The target is an MBL fold metallo-hydrolase from Actinomycetes, with the sequence: MTNNSDTTSTESASGIHRISTYVPDGPPGGITFNQFVVMGDEPLLFHTGTRRLFASVRDAVADVVDPASIRWISSGHASRPDEYGALNEWEALAPSATATHGWTGCFVCLDDMSTRPPRPLADGEVIDVGGHHLRWIDTPHVPGPWEAGVLFDETTKTLFCGDLFARTGPAAATTTDSITDAAIAHDVLMHGHAYTNNTGPTLRRLAALEPQRLALMHGPTFVGDGAAELEALANYFDDRLAVA

The starting design is a 74-residue minibinder: MDKREEAIELMEEILELMEPILRGDPEKVPELDKVWNEFYDLIKNNADEDNPDFLFYKYSFRIILRLYHYVITR

The predicted pose of the binder on its target:
């Protein structure tokens, strides 16, 4: 596969920069691989991108902040190559960079992956990066593995969704159009979510945060009534469990 | 009771509860979830690197977590 270095950056909320690479190969219609830089005295990178994309992502981050100043590296999962696939490259580049994730992900995955001890986070624990308060929320099995979780920026009301709402295709940096139908279509086609009795309730717990932005790791950043999008997705999973 | 023995008993109970669920009886899922959460808490509270049983807890947790995920997802 040829490395496509068409990586862009966009400030999608105050102090939050979306780094995005559209890869036309792979799933039908291609897919975006996104990362987010949360600015502050201790900047956080959400997703590393795949190892193959490291140089492109590093260069795009350099337009925003000194890449060697990245302090925290996090993700919603610890099982896919675009989540922590370049973790060791970032740890080598940034002397203070520390992986941080829910306890399960640290215990099961990152403890054996990282070159520095990761920082485990409790459900509801807040990291202050100097200008943004980022709350870690465990979302086990939502959308997929037990170590799944999300970050919520209380400052901008931005939910970093991990793979929630994932979709194929190219994407604008932001949209005010609903993202739920595309996410459902992707799930129907790709079977990309695990379904448990807790899937709906977990999504409704996230809806209760009333996010004004949903930052997708695959797709655009949604700007608008994030609670309505999360509730609609929860209703979809409830309907799937009733049939299954 | 020794925490290692307690973990083994919880794992045995988890495996016993999985059998009827795998045979098509989803009504045991709430009981499985309860025992899983007891196991989760026990490991989390005892998975200290200084514990001589650390690797037993780590690899037992890793195995049971994957079986639990398989059983409860659809």
């Amino acid at each position: 596969m040829t490395n496509n270095s068409d990586t862009t950056s966009t400030e999608s909320a105050s102090g939050i920069h979306r780094i995005s690479t559209y890869v036309p190969d792979g799933p039908p219609g291609g897919i975006t691989f996104n990362q987010f830089v949360v600015m502050g005295d201790e900047p956080l990178l959400f997703h590393t991108g795949t190892r193959r994309l490291f140089a492109s992502v590093r260069d795009a981050v350099a337009d925003v902040v000194d890449p060697a100043s990245i302090r925290w590296i996090s993700s919603g999962h610890a099982s896919r190559p675009d989540e922590y696939g370049a973790l060791n490259e970032w740890e080598a580049l940034a002397p203070s960079a520390t992986a941080t994730h829910g306890w399960t992900g640290c215990f099961v995955c990152l403890d054996d992956m990282s070159t520095r001890p990761p920082r485990p986070l409790a459900d509801g624990e807040v990291i202050d990066v100097g200008g943004h308060h980022l709350r870690w929320i465990d979302t086990p099995h939502v959308p997929g593995p037990w170590e799944a979780g999300v970050l919520f920026d209380e400052t901008t009301k931005t939910l970093f969704c991990g793979d929630l709402f994932a979709r194929t295709g190219p994407a604008a940096a932001t949209t005010t159009d609903s993202i739920t139908d595309a996410a459902i279509a992707h799930d129907v086609l790709m079977h990309g979510h695990a379904y448990t009795n807790n899937t709906g309730p977990t999504l409704r717990r996230l809806a209760a945060l009333e996010p004004q932005r949903l930052a997708l790791m695959h797709g655009p950043t949604f700007v608008g009534d994030g609670a309505a999008e999360l509730e609609a997705l929860a209703n979809y999973f409830d309907d799937r469990l009733a049939v299954a | 009771m020794d925490k290692r023995e307690e973990a083994i008993e919880l794992m045995e109970e988890i495996l016993e509860l999985m059998e009827p669920i795998l045979r098509g009886d989803p009504e045991k899922v709430p009981e499985l979830d309860k025992v899983w959460n007891e196991f989760y808490d026990l490991i989390k509270n005892n998975a200290d690197e200084d514990n001589p049983d650390f690797l037993f807890y780590k690899y037992s947790f890793r195995i049971i977590l994957r079986l639990y995920h398989y059983v409860i997802t659809r």

The binder's second and third helices lie against a largely hydrophobic target helix bearing W103, T104, F107 and V108, with the acidic D111 and D112 at its edge. The third helix continues across target loops containing H141, P145, W146 and A194 to T196. Throughout, residues numbered above 74 are the target's and the rest are the binder's. All structures and effects on binding are a model's predictions, presumably reasonable but not measured. Each round alters the best design so far, called the template.

Round 1 makes the replacement Y68H in the third helix, where the tyrosine only grazes target H141. The variant's predicted binding is stronger than the template's. H68 has no steady partner, but binder L65 gains contact with target V108, so removing a bulky ring may let the helix settle. Y68H is carried forward.

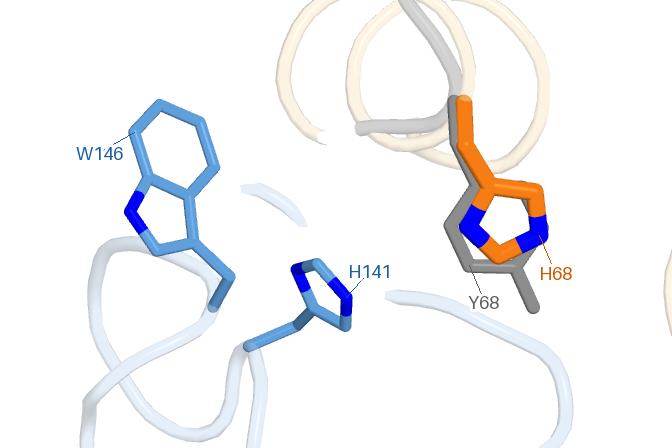
Y68H is shown near target H141 and W146, with the old side chain gray, the new one orange and target residues blue. Only one of the repeated predictions is pictured each time, with dashes for its possible hydrogen bonds; the text follows the consensus of the predictions, so the two can differ.

Round 2 tries L65N, replacing the leucine that rests against target V108 and W146. Adding it to the binder is expected to make binding much weaker. The binder can no longer be placed reliably, perhaps because a polar amide is a poor partner for these nonpolar side chains. L65 stays.

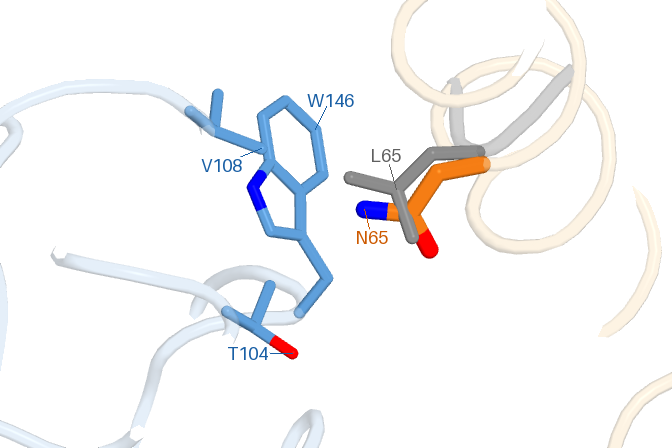
L65N is shown with target T104, V108 and W146.

Round 3 combines Y40H, Y57F and F61L. On the second helix, Y40 lies against target W103 and hydrogen-bonds to T104; on the third, Y57 brushes F107, while F61 spans W103, T104, F107 and V108. Introducing the set raises predicted affinity. H40 keeps the hydrogen bond, F57 remains marginal, and L61 retains F107 and V108. The binder shifts, bringing its W36 against target W146, A47 against W103 and H68 against H141, while L65 leaves V108 and both R66 and H69 leave W146. Smaller side chains may permit a better overall fit, though no single replacement can be credited. All three enter the template.

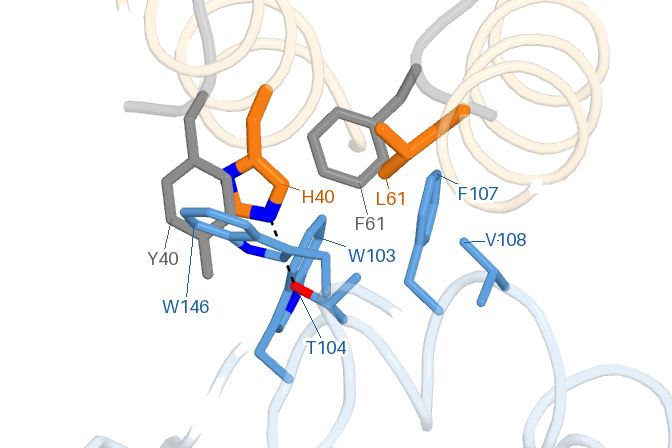
F61L and Y40H are shown with target W103, T104, F107, V108 and W146.

Round 4 tests I72G near the end of the third helix, where isoleucine contacts target H141 and A194. The change decreases computed affinity. G72 forms a backbone hydrogen bond with target Y195, but binder H69 loses both its packing and its hydrogen bond with H141. The isoleucine probably steadies this region, and it is retained.

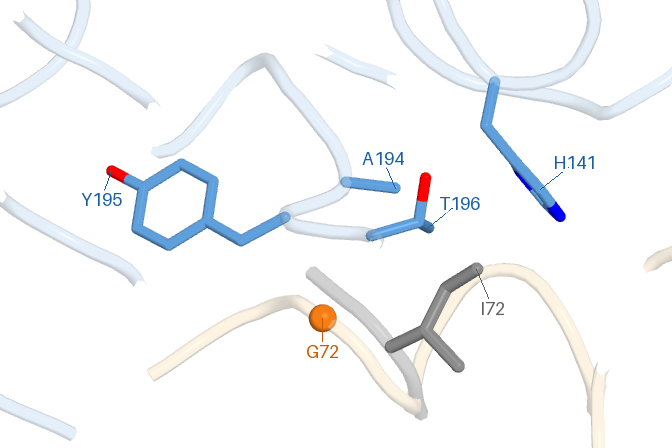
I72G is shown with target H141, A194, Y195 and T196.

Round 5 brings together N37Y, R62G and L65W. N37 skims target W146, and L65 sits against P145, W146 and E147. R62 lies along V108, hydrogen-bonds to its backbone and forms a salt bridge with D112. Modelled binding strength seems far lower than for the template, and no dependable arrangement emerges. Losing the arginine's bonds or crowding the loop with larger rings could each be responsible. The set is discarded.

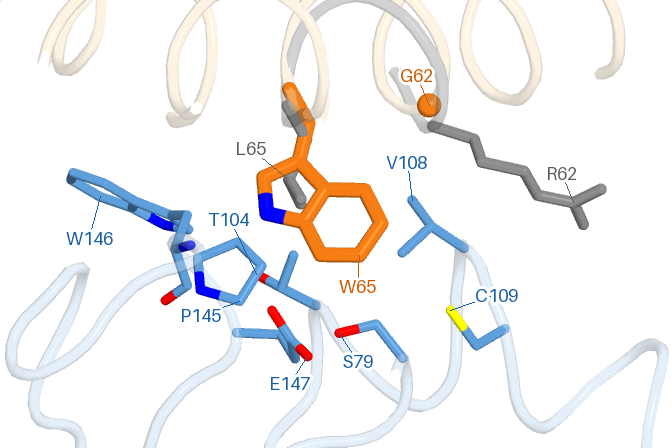
L65W and R62G are shown with target residues including V108, P145, W146 and E147.

Round 6 makes K58T in the third helix. The lysine runs along target F107, hydrogen-bonds to its backbone and pairs with D111 and D112. Predicted affinity turns out far lower, and the binder's position becomes uncertain. Threonine presumably lacks both the reach and the charge to link the aromatic ring with the acidic pair. K58 remains.

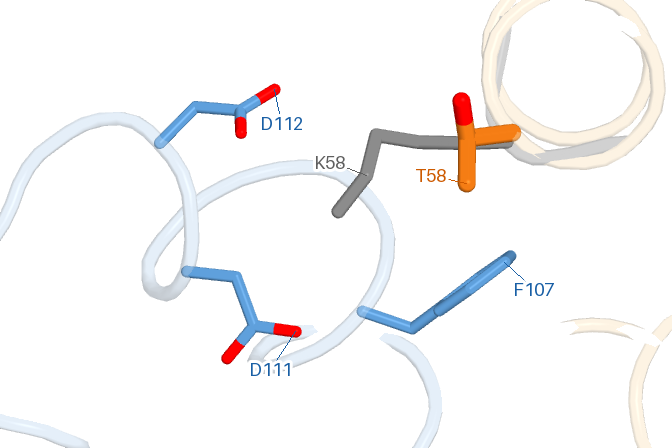
K58T is overlaid on the earlier design's pose, beside target F107, D111 and D112.

Round 7 combines A47V, F57L and R62Y. A47 touches target W103 and F107, F57 grazes F107, and R62 engages V108 and D112. This variant's computed binding is far weaker than the template's. V47 keeps its partners, L57 has no steady one, and Y62 meets V108 and C109 without the arginine's polar bonds. Binder I43 also loses F107, and K58 loses its salt bridge to D111. Weakened charge pairing is a plausible cause, although the replacements cannot be separated. None is kept.

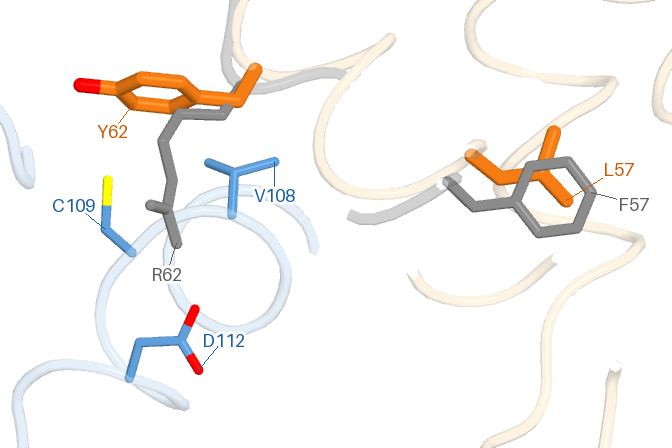
R62Y and F57L are shown with target V108, C109 and D112.

Round 8 tries A47L, R66K and T73Y. A47 sits against target W103 and F107, R66 lightly touches A78, S79 and P145, and T73 contacts H193 and A194. Adding these replacements is predicted to make binding much weaker. No trustworthy complex results, so the cause is unclear, though larger side chains at 47 or 73 may not fit. The template is unchanged.

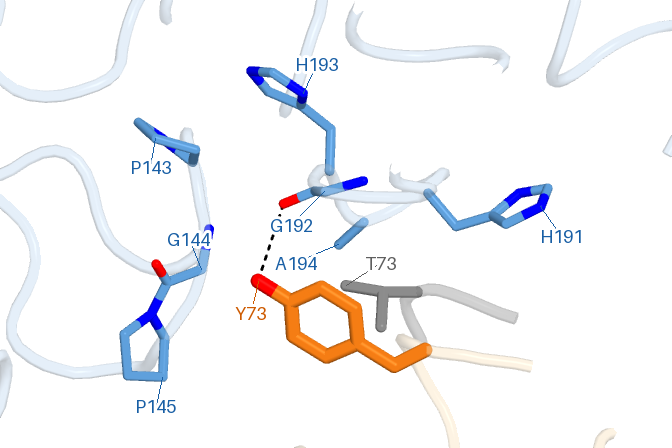
T73Y is shown with target P143 to P145 and H191 to A194.

Round 9 groups K44R, K58H and R74S. K44 lies against target W103, K58 links F107 to the acidic pair, and the terminal R74 has no steady partner. Introducing the group sharply lowers modelled affinity and leaves the binder without a reliable placement. Given round 6, the shorter, mostly neutral histidine at 58 is a likely contributor, but the others may matter too. All are dropped.

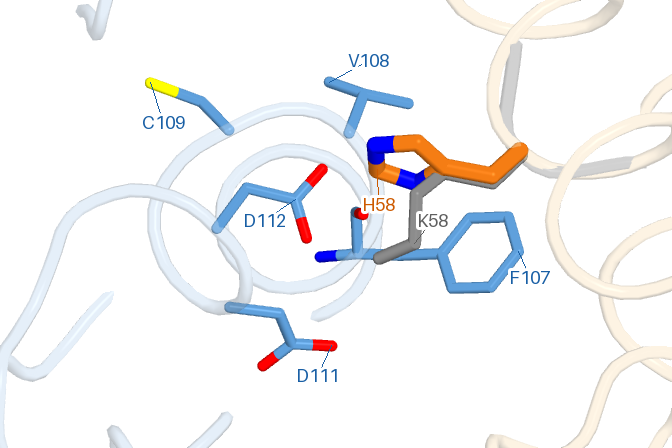
K58H is overlaid on the earlier design's pose, near target F107, V108, D111 and D112.

Round 10 makes D33Q in the second helix, where aspartate just reaches target T196 and N198. The change decreases predicted affinity. Q33 rests against T196 and binder H40 gains a hydrogen bond to W146, while T73 loses contact with A194. These mixed changes do not clearly explain the result. D33 stays.

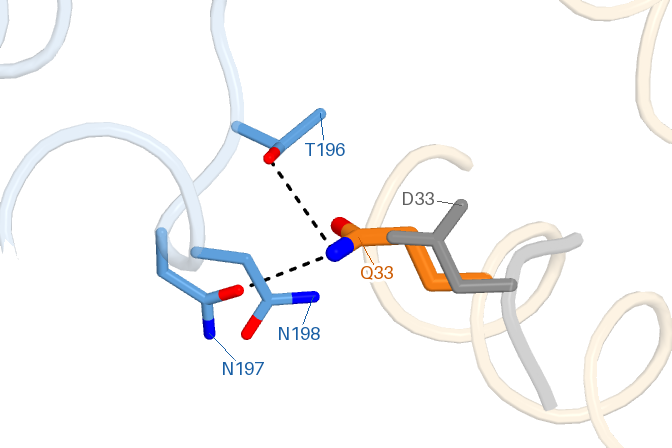
D33Q is shown with target T196, N197 and N198.

Round 11 tests L61I, exchanging the leucine against target F107 and V108 for its isomer. Computed binding strength seems far lower than for the template. I61 holds F107 but loses V108. Isoleucine branches closer to the backbone, which suggests that shape matters here even when size and hydrophobicity are conserved. L61 is retained.

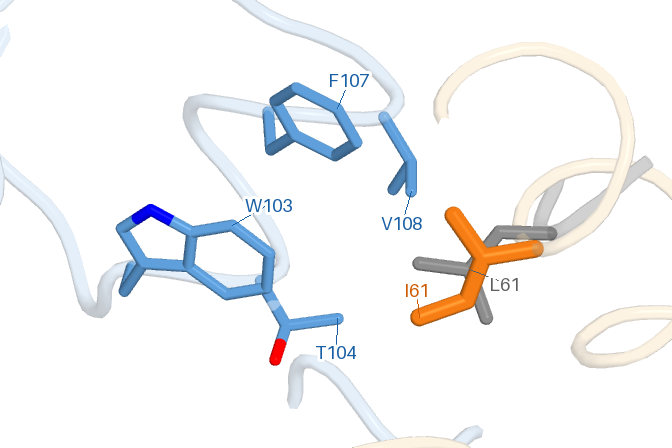
L61I is shown with target W103, T104, F107 and V108.

Round 12 combines M11A, P26K and F54Y, one in each helix. Neither M11 nor P26 steadily contacts the target, whereas F54 leans on F107. Predicted affinity turns out higher. A11 and K26 remain outside the interface, Y54 keeps F107, and binder H40 gains a hydrogen bond to target W146. That bond also appears in the weaker variant of round 10, so the contacts offer no clear explanation. All three replacements are carried forward.

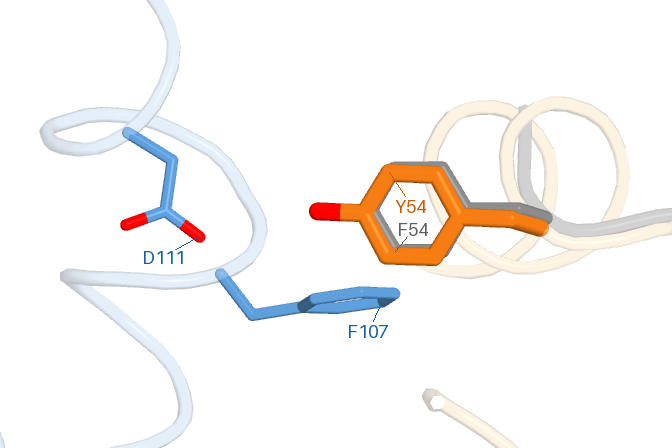
F54Y is shown with target F107 and D111.

Round 13 tries K58L, again replacing the lysine that engages target F107, D111 and D112. Adding it is expected to make binding much weaker, and the model finds no convincing placement. Leucine offers a nonpolar surface but can form neither salt bridges nor a side-chain hydrogen bond, so the charged tip appears important. K58 stays.

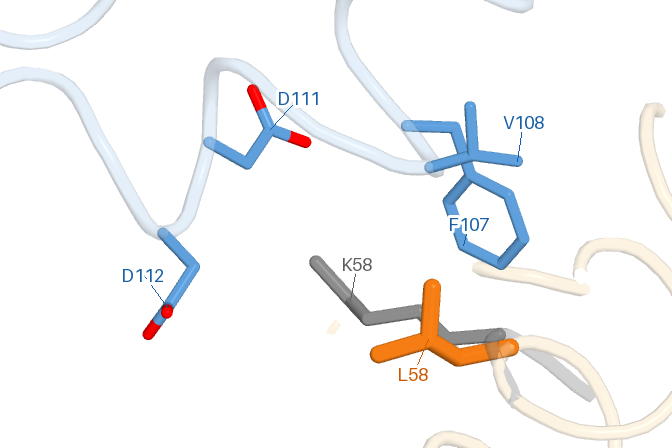
K58L is shown with target F107, V108, D111 and D112.

Round 14 makes K44N in the second helix, where lysine lies against target W103. Introducing it greatly lowers predicted affinity, leaving the complex poorly defined. Lysine's long hydrocarbon stem and positive charge both suit a tryptophan ring, and the short, neutral asparagine probably cannot substitute. The template keeps K44.

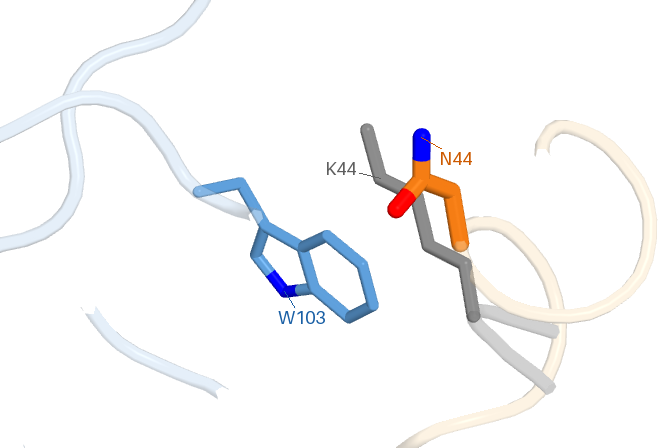
K44N is shown with target W103.

Round 15 tests N37L in the second helix, where asparagine only skims target W146. The change increases computed affinity. L37 settles against W146, while binder H40 gives up its packing and hydrogen bond there. A nonpolar side chain seems to cover this ring better than the amide does. N37L is kept.

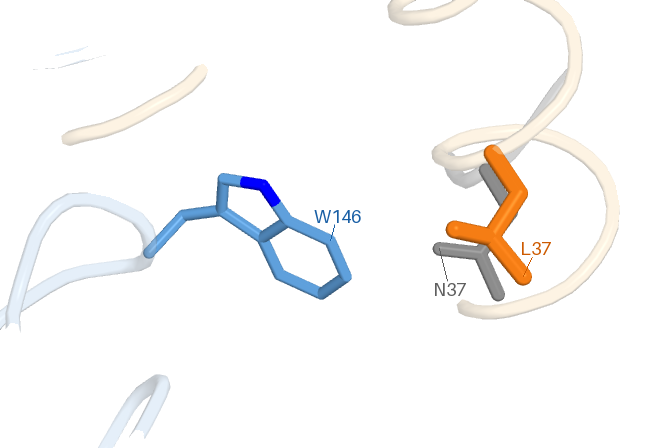
N37L is shown with target W146.

The best design overall carries M11A, P26K, N37L, Y40H, F54Y, Y57F, F61L and Y68H. It is predicted to bind far better than the starting design, with a confidently modelled interface.

Its sequence is: MDKREEAIELAEEILELMEPILRGDKEKVPELDKVWLEFHDLIKNNADEDNPDYLFFKYSLRIILRLHHYVITR

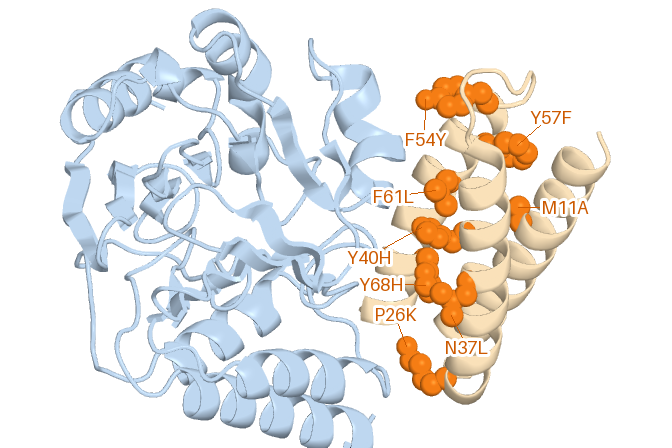
The final complex is shown with the target pale blue, the binder pale orange and side chains that differ from the start as orange spheres.

For this target, the predictions favor a binder that surrounds the exposed hydrophobic helix and supplies positive charge at its acidic edge. Binder K58 reaches past target F107 to D111 and D112, while R62 links V108 to D112, although the arginine is tested only alongside other replacements. Position 44 favors lysine against W103, and position 61 favors leucine across F107 and V108. Binder I43, A47 and Y54 complete the cover of F107, and H40 hydrogen-bonds to T104.

Over the target loops, the predictions favor nonpolar contact with W146, supplied by binder W36 and the leucines at 37 and 65, together with H69 and a hydrophobic I72 against H141. They argue against removing the charge at 58, placing a short polar residue at 44 or 65, branching close to the backbone at 61, or stripping the side chain from 72. Combinations that add bulk at 47, 65 or 73 also fare poorly, though the individual causes remain unresolved.